Student: The target is a glycoside hydrolase family 88 protein from Micromonospora chalcea. Its sequence, possibly one domain of the protein, is: MYAARWDEDRGELDRPGPWGTGNGWVVAGIARALRLAPEWPGPLRAELAGHAEEVLTACLAYRGADGLFPDVLDDPAAFREANTAQLLGYAALTGVADGWLPRSWYDVGADLLAAAGRRVDGYGRVTGVSGAPDFAAPGISPEAQACHLLGHAALRSAQDSLSPG
The binder is a 78-residue minibinder, and the starting design is: SIFDEMLDEIKDGLEIVYPDLADRPEERREEIREEFEDLEEEIEEAETPEELAEALRNFNKVFFKEVYKFAEEALEER

Modelled complex:
Amino acid sequence: MYAARWDEDRGELDRPGPWGTGNGWVVAGIARALRLAPEWPGPLRAELAGHAEEVLTACLAYRGADGLFPDVLDDPAAFREANTAQLLGYAALTGVADGWLPRSWYDVGADLLAAAGRRVDGYGRVTGVSGAPDFAAPGISPEAQACHLLGHAALRSAQDSLSPG
Amino acid sequence: SIFDEMLDEIKDGLEIVYPDLADRPEERREEIREEFEDLEEEIEEAETPEELAEALRNFNKVFFKEVYKFAEEALEER
């Protein structure tokens, strides 16, 4: 199903060396897929939505008191990485906006973006993220800035979907 | 269209977090659209779950590449 660094199929696939951002990209990708193909058969859409909710739920088990995640989810000594929260928040808020996640995910998604928002500096840069190309060190990255803007677009979309017309 | 909604999503995000860049998606709308026309066709023509997954992966790759470009511009201008 999913590849790469979280992929391992060891029964612990949900934590395969399990980079927080890798799992975040899985659910963000599902959210994009569901948005891209509204004409898909309902059973396929339900399967993808179910998988996204399962991954979101599994990742949330690793959220710390700061609302953020370790860079490697099952390594509590890993640094507190902010982009995972943005990716998971994006997926949760998109799911609420598009109707494939229960409305209770709105507060979860908003809280994840707020936690990442506490890492935004005075220039609007998200700090404390895994920076490409050096995935192991906290820093600044275009990936995190991309997720920042997408997360907030999803927040607005979810807010609009919940407002009585 | 899916493409227009996608580009509006990028514009909305920029408007919130990097408002000085908020007009750029519209300035480049048709240029960006050309990159997605074949990708939208691949999604529509997919007949198996495997074909669909690949088409979506390709579309998402290009989508995130475009968002990356705007994010890089924001960082360069800081």
Every structure and every verdict here is computed: we hear how binding is predicted to change, and nothing has been measured.

Student: The first step makes two swaps in the binder's helix 3, F64->L and V67->K. F64 lies against the target's W25, R32 and L150, and V67 against its A146, L149 and L150. What happens?

Tutor: The double variant is much less likely to bind, by the model, so the starting design remains the current lead. The model no longer settles on a placement for either new residue, so there are no new contacts to read. A likely factor is the charge that K67 brings to a spot lined by nonpolar side chains, but the two swaps aren't separated.

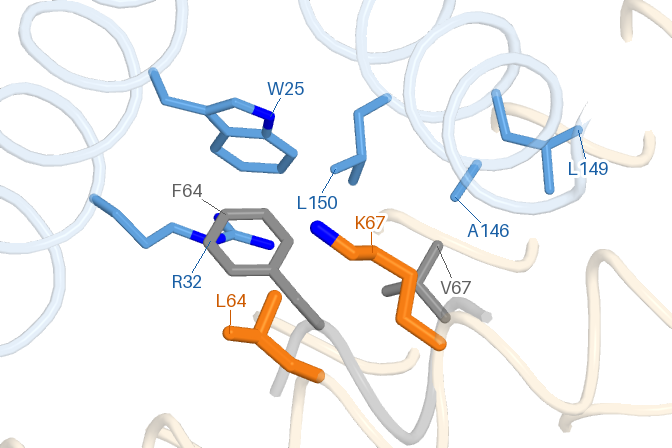
Binder swaps F64->L and V67->K near the target's W25, R32, A146, L149 and L150, with old side chains in gray, new ones in orange and target residues in blue. Each close-up shows one of several predicted models, with close polar atoms joined by dashes; the text counts only contacts that most of the models share.

Student: Next come E9->R in helix 1 and F63->M in helix 3. E9 forms salt bridges with the target's R32 and R35, while F63 packs against R32 and L150.

Tutor: This pair is a far poorer predicted binder, and neither swap is kept. Again the model gives no dependable pose. R9 would put a positive charge where the target already has two, so repulsion is a reasonable inference, though F63->M may share the blame.

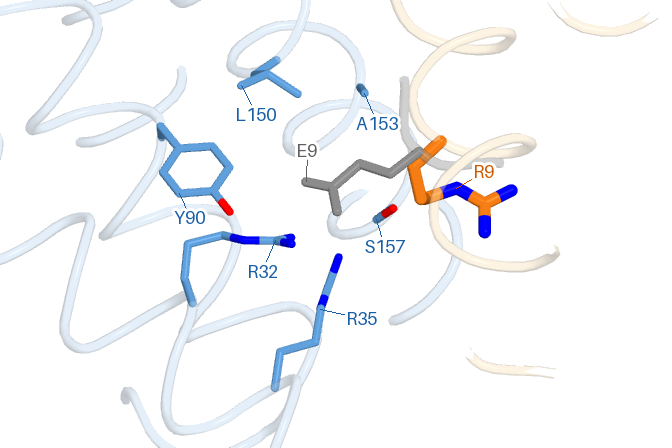
Binder swap E9->R beside the target's R32, R35, Y90 and L150.

Student: What about F63->L alone? The old ring touches the target's R32 and L150.

Tutor: By the score, it is inferior to the current lead, which stays unchanged. L63 still rests on R32 but loses L150, while the binder's Y68 picks up A146. The smaller, non-aromatic side chain probably fills this spot less well.

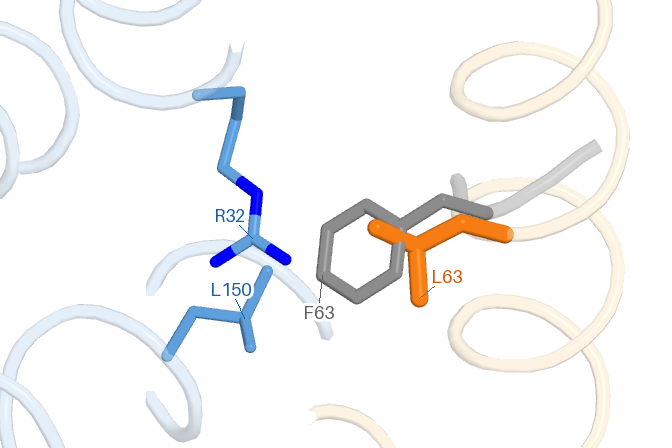
Binder swap F63->L near the target's R32 and L150.

Student: The following step pairs E15->D in helix 1 with F64->A in helix 3. E15 has a salt bridge with the target's R156, and F64 covers W25, R32 and L150.

Tutor: The model rates this pair less likely to bind, so both swaps are dropped. D15 hardly reaches R156, and A64 now meets E143 instead of its old partners. Nearby, Y68 loses E143, and A71 loses P142 and A146. Both new side chains are shorter, which probably costs contact, but the step can't say which matters more.

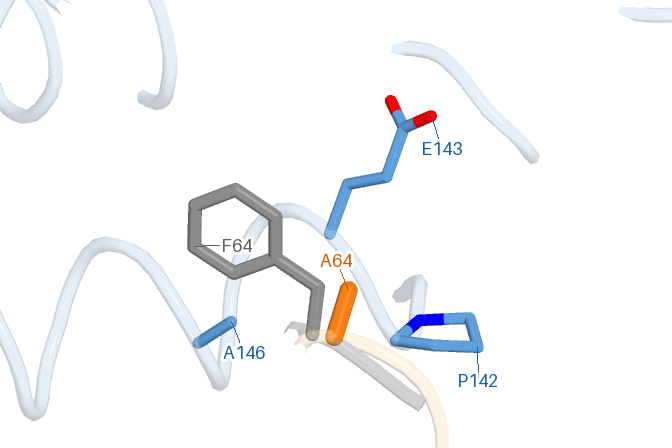
Binder swap F64->A near the target's P142, E143 and A146, with the old binder laid onto the new pose.

Student: Now L75->S, near the end of helix 3. L75 packs against the target's R125, I140, P142 and Q145.

Tutor: The two designs come out about level in predicted binding, and the current lead is retained. S75 gives up that packing but forms an H-bond to Q145. Y18 loses its own H-bond to Q145 and gains contact with L149. Perhaps the polar contact roughly offsets the lost nonpolar one.

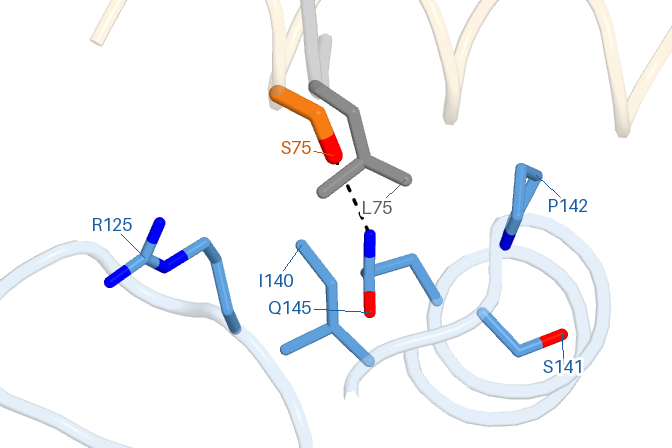
Binder swap L75->S near the target's R125, I140, P142 and Q145.

Student: Then I16->N in helix 1 and E72->W in helix 3. I16 sits on the target's H152 and R156; E72 leans on P142.

Tutor: Together they make a poorer predicted binder, and the lead doesn't change. N16 keeps H152 but loses R156, and W72 still packs on P142. Elsewhere, A71 loses P142 and L75 loses I140. Swapping a nonpolar side chain for a polar one at 16 may weaken the packing, though W72 could also contribute.

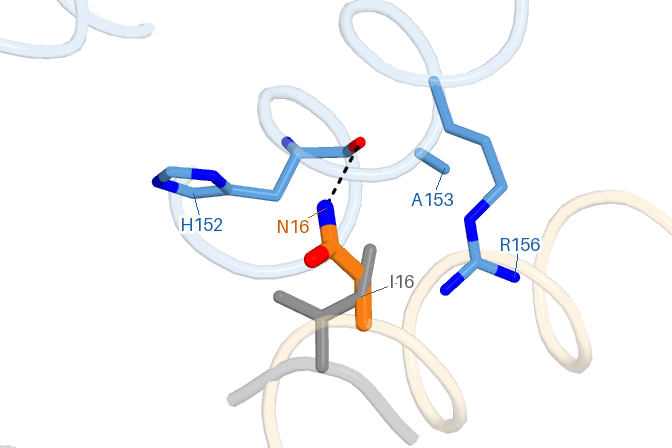
Binder swap I16->N near the target's H152, A153 and R156.

Student: The next swap is M6->Q, in helix 1. M6 makes only slight contact with the target's R32.

Tutor: This variant is far more likely to bind, by the model, and becomes the current lead. Q6 forms an H-bond to R32 and packs on L36. N60 also gains an H-bond to R32, while E9 loses its salt bridge there but keeps the one with R35. Y68 trades P142 for A146. The likely reason is polarity: glutamine can hydrogen-bond to the charged arginine, and methionine's side chain is poorly suited to that.

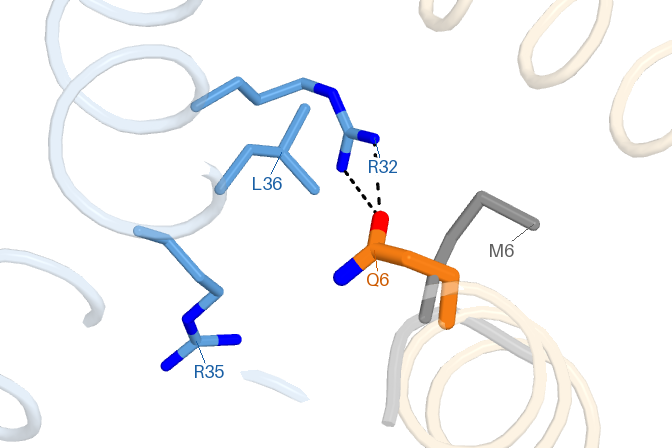
Binder swap M6->Q near the target's R32, R35 and L36.

Student: With Q6 in place, E9->Y and F64->E are tried together. E9 now has a salt bridge with the target's R35 and packs on L150; F64 still covers W25, R32 and L150.

Tutor: The result is much inferior by the score, and neither goes forward. Y9 finds plenty to touch: Y90, L150, A153 and A154, plus an H-bond to the backbone of A154. E64, however, has only faint contact with W25. The pair gives up a negative charge facing R35 and an aromatic ring at 64, and either loss could matter.

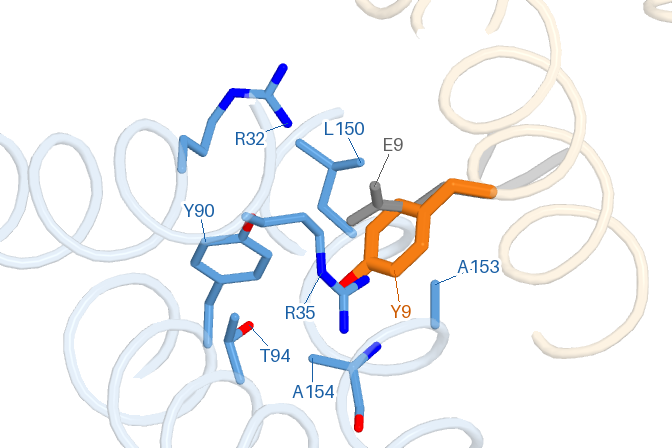
Binder swap E9->Y among the target's R35, Y90, L150, A153 and A154.

Student: How about F59->M in helix 3, where F59 packs on the target's L36?

Tutor: On this lead, the variant is a poorer predicted binder, so F59 stays. M59 scarcely meets L36. E9 regains its salt bridge with R32, but N60 loses its H-bond to that residue. The weaker nonpolar contact with L36 is a plausible cause.

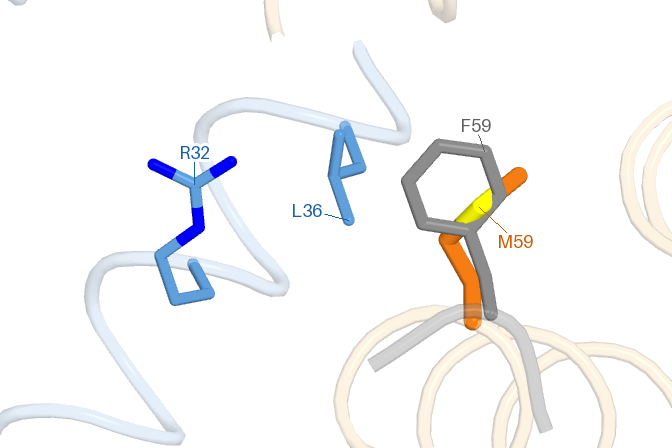
Binder swap F59->M near the target's R32 and L36.

Student: Two more helix 3 swaps follow, N60->H and Y68->L. N60 has an H-bond to the target's R32 and packs on it; Y68 touches E143 and A146.

Tutor: The model finds the pair less likely to bind, and the lead stands. H60 packs on R32 and L36 without the H-bond, and L68 meets P142 and E143. E9 regains its salt bridge with R32, F64 exchanges R32 for A146, and A71 loses P142. The lost H-bond at 60 may count, but Y68->L isn't isolated from it.

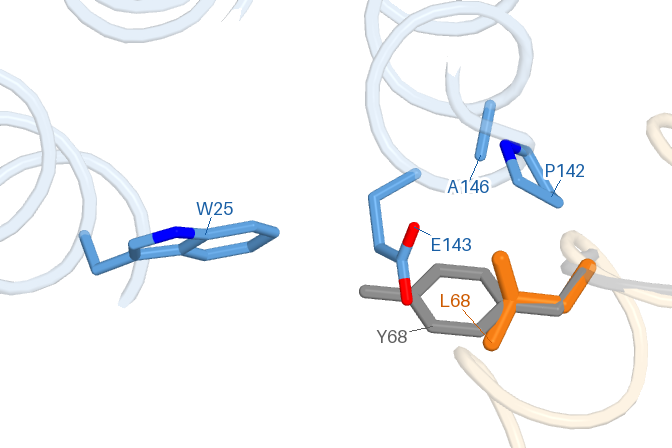
Binder swap Y68->L near the target's W25, P142, E143 and A146.

Student: Next is G13->D in helix 1. G13 comes only lightly near the target's L149 and A153.

Tutor: It is a drastically poorer predicted binder, and G13 is kept. The model finds no trustworthy placement for D13. Aspartate adds both size and charge beside nonpolar residues, which probably suits this spot badly.

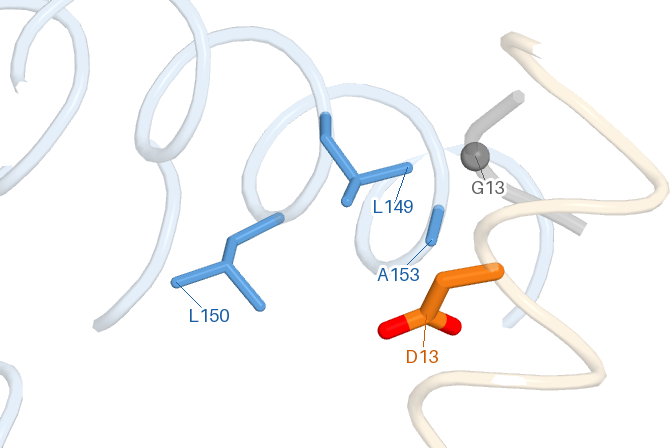
Binder swap G13->D near the target's L149, L150 and A153.

Student: N60 comes up again, now alone, as N60->Q. It still has the H-bond to the target's R32 and packs on it.

Tutor: Q60 is inferior by the score, and N60 remains. The new side chain packs on L36 and loses both contacts with R32, although E9 regains its salt bridge there. Glutamine has the same amide group on a longer side chain, so length seems to matter here.

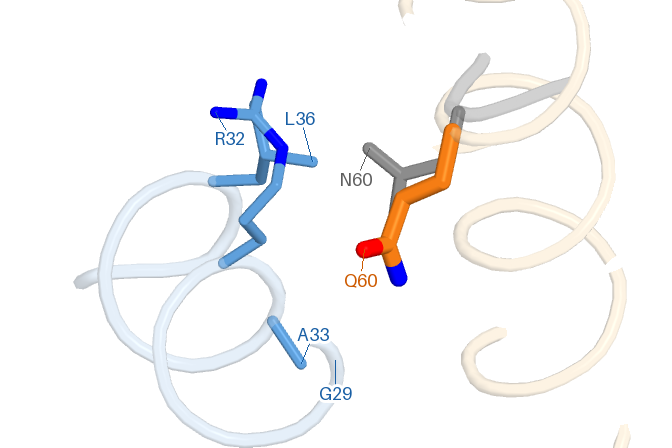
Binder swap N60->Q near the target's G29, R32, A33 and L36.

Student: Back in helix 1, the step is I10->E with V17->L. I10 makes slight contact with the target's L149, and V17 packs on H148, L149 and H152.

Tutor: The pair is much less likely to bind, by the model, and is set aside. No reliable pose emerges for either residue. E10 would bring a charge near nonpolar L149, a plausible problem, but V17->L can't be cleared.

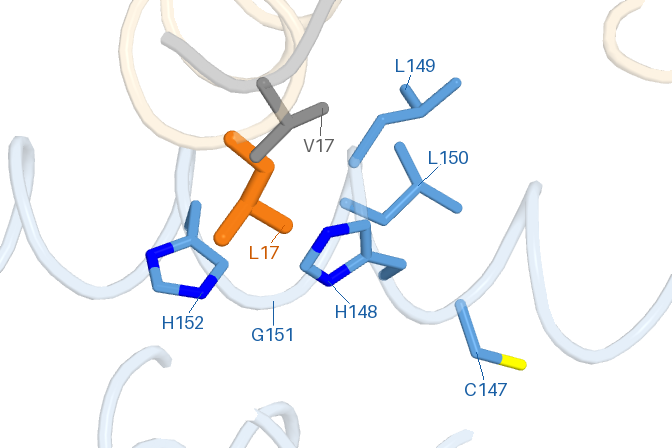
Binder swap V17->L near the target's H148, L149 and H152, with the variant laid onto the earlier design's pose.

Student: What if E9 keeps its charge, as E9->D, while I10 becomes F? E9 has the salt bridge with the target's R35 and packs on L150; I10 only grazes L149.

Tutor: That too is a far poorer predicted binder, so the lead keeps E9 and I10. D9 holds the salt bridge with R35 but loses L150, while F10 packs on L149 and L150. Y18 gains L149, yet F63 loses L150 and V67 loses both L149 and L150. The bulkier F10 may displace helix 3 side chains, but the shorter D9 could also play a part.

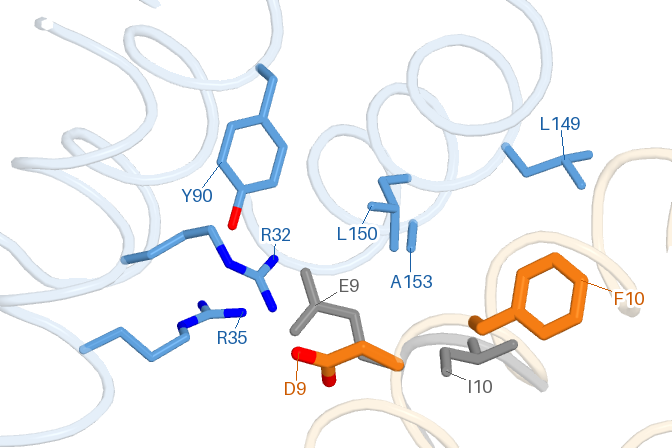
Binder swaps E9->D and I10->F near the target's R35, L149 and L150.

Student: Now Q6->M, which restores the starting residue, together with V62->T in helix 3. Q6 has its H-bond to the target's R32 and packs on L36; V62 has no steady contact with the target.

Tutor: By the score, this is much inferior, and Q6 and V62 both stay. M6 falls back to a faint touch on R32, N60 loses its H-bond to R32, and E9 regains its salt bridge. T62 still has no steady contact. Losing the polar side chain at 6 is the likelier cause, in keeping with the earlier M6->Q result, though the pair doesn't prove it.

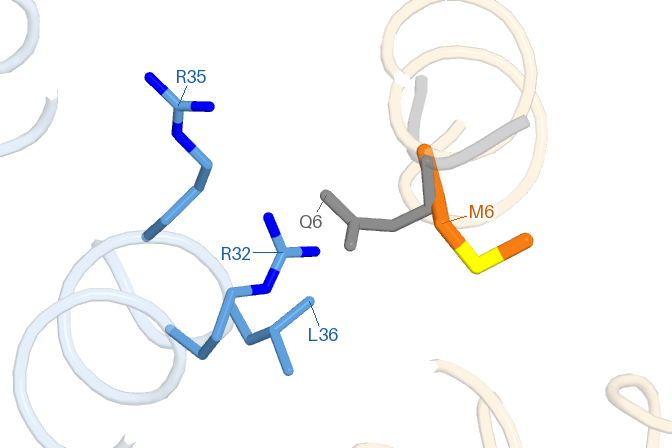
Binder swap Q6->M near the target's R32, R35 and L36.

Student: Then Y68->I and A71->G, both in helix 3. Y68 packs on the target's E143 and A146, and A71 on P142, Q145 and A146.

Tutor: This pair is a better predicted binder, and both swaps join the lead. I68 packs on P142 and E143, while G71 hardly touches its old partners. E9 regains its salt bridge with R32, Y18 packs on Q145, and L75 loses I140. N60 exchanges its H-bond to R32 for one to the backbone of G29. These mixed changes don't clearly explain the gain, and it can't be assigned to either swap.

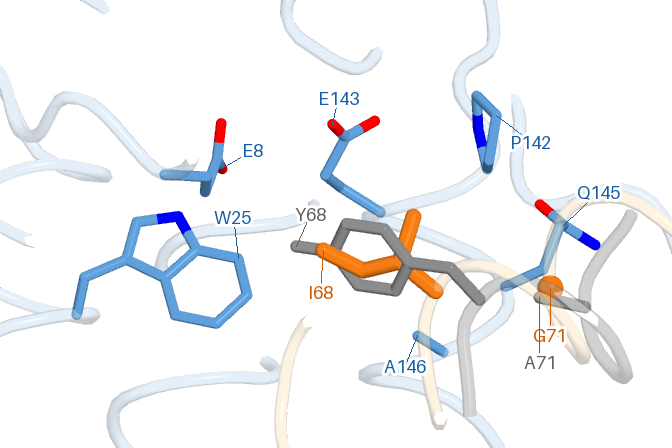
Binder swaps Y68->I and A71->G near the target's P142, E143, Q145 and A146.

Student: F59->M returns on this new lead, now with V67->A. F59 packs on the target's L36, and V67 on A146, L149 and L150.

Tutor: The combination is superior by the score and becomes the lead. This time M59 keeps its contact with L36. A67 touches only L150, and E9 gains an H-bond to Y90. F59->M alone did worse on an earlier lead, so V67->A or the changed surroundings may matter, but the contacts don't settle it.

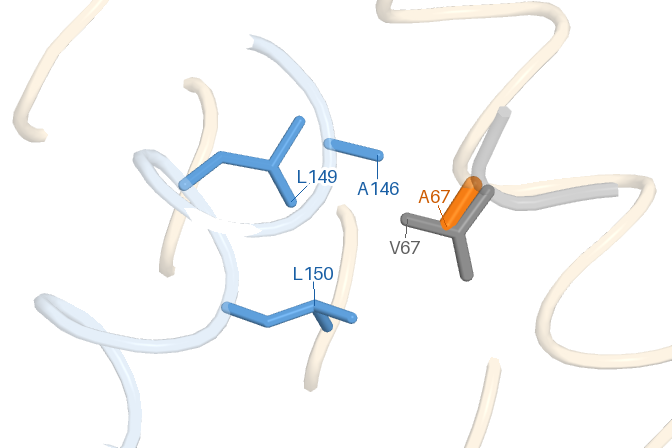
Binder swap V67->A near the target's A146, L149 and L150.

Student: And V62->S with I68->Y? V62 has no steady contact with the target, and I68 packs on P142 and E143.

Tutor: The model makes this version less likely to bind, so V62 and I68 are retained. S62 still makes no steady contact, and Y68 packs on the same two target residues as I68. The listed contacts therefore don't explain the drop.

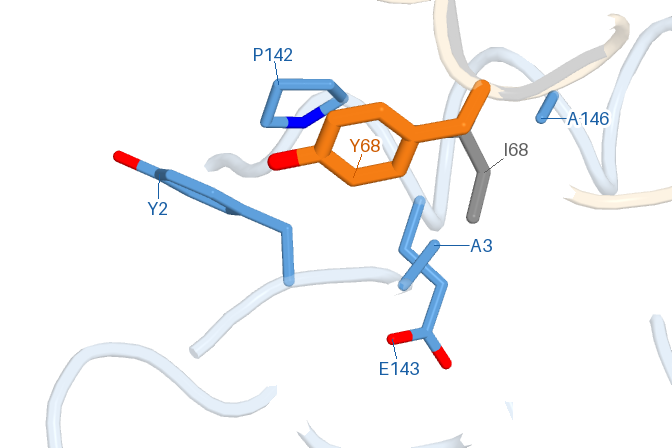
Binder swap I68->Y near the target's P142, E143 and A146.

Student: Which design is the overall best, then?

Tutor: It is the one carrying M6->Q, F59->M, V67->A, Y68->I and A71->G, and it is a far better predicted binder than the start: SIFDEQLDEIKDGLEIVYPDLADRPEERREEIREEFEDLEEEIEEAETPEELAEALRNMNKVFFKEAIKFGEEALEER

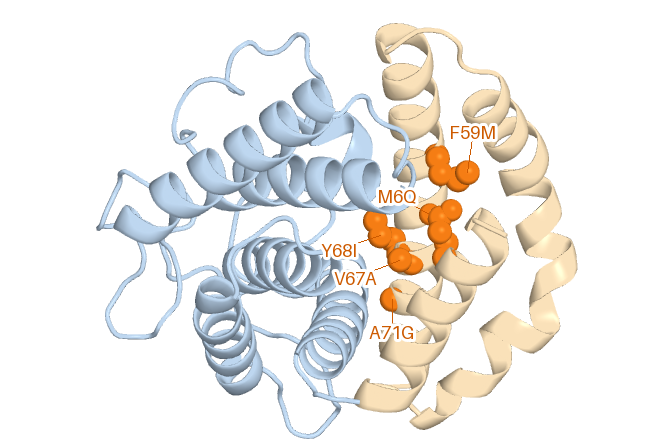
The whole final complex, with the target in pale blue, the binder in pale orange and the side chains that differ from the start as orange spheres.

Student: What does this target want from a binder?

Tutor: The predictions favor two binder helices that combine nonpolar packing with a few well-placed polar contacts. In helix 1, position 6 wants a polar side chain that can hydrogen-bond to the target's R32 and still pack on L36; glutamine does this, and methionine fares much worse. Position 9 faces R32 and R35, so glutamate's negative charge suits it. Arginine, tyrosine and aspartate there all came in much poorer designs, but always with a second swap. Keep glycine at 13, and be wary of changing I10, I16 or V17, whose swaps were tested only in pairs.

In helix 3, L52, L56 and M59 supply nonpolar contact around the target's A33, L36, A37 and W40. F63 and F64 cover R32 and L150, with F64 also reaching W25. The predictions favor phenylalanine over leucine at 63; every replacement at 64 lost ground, though never alone. N60 is preferred to glutamine, and histidine also fared worse, in a pair.

Farther along, small or modest nonpolar residues at 67 and 68 belong to the best design, but no step isolates their effect. L75 seems more tolerant, since serine scores about the same. The main things to avoid are positive charge facing R32 and R35, added charge beside L149 and A153, and trusting contact counts alone: some swaps kept or gained contacts and still did worse.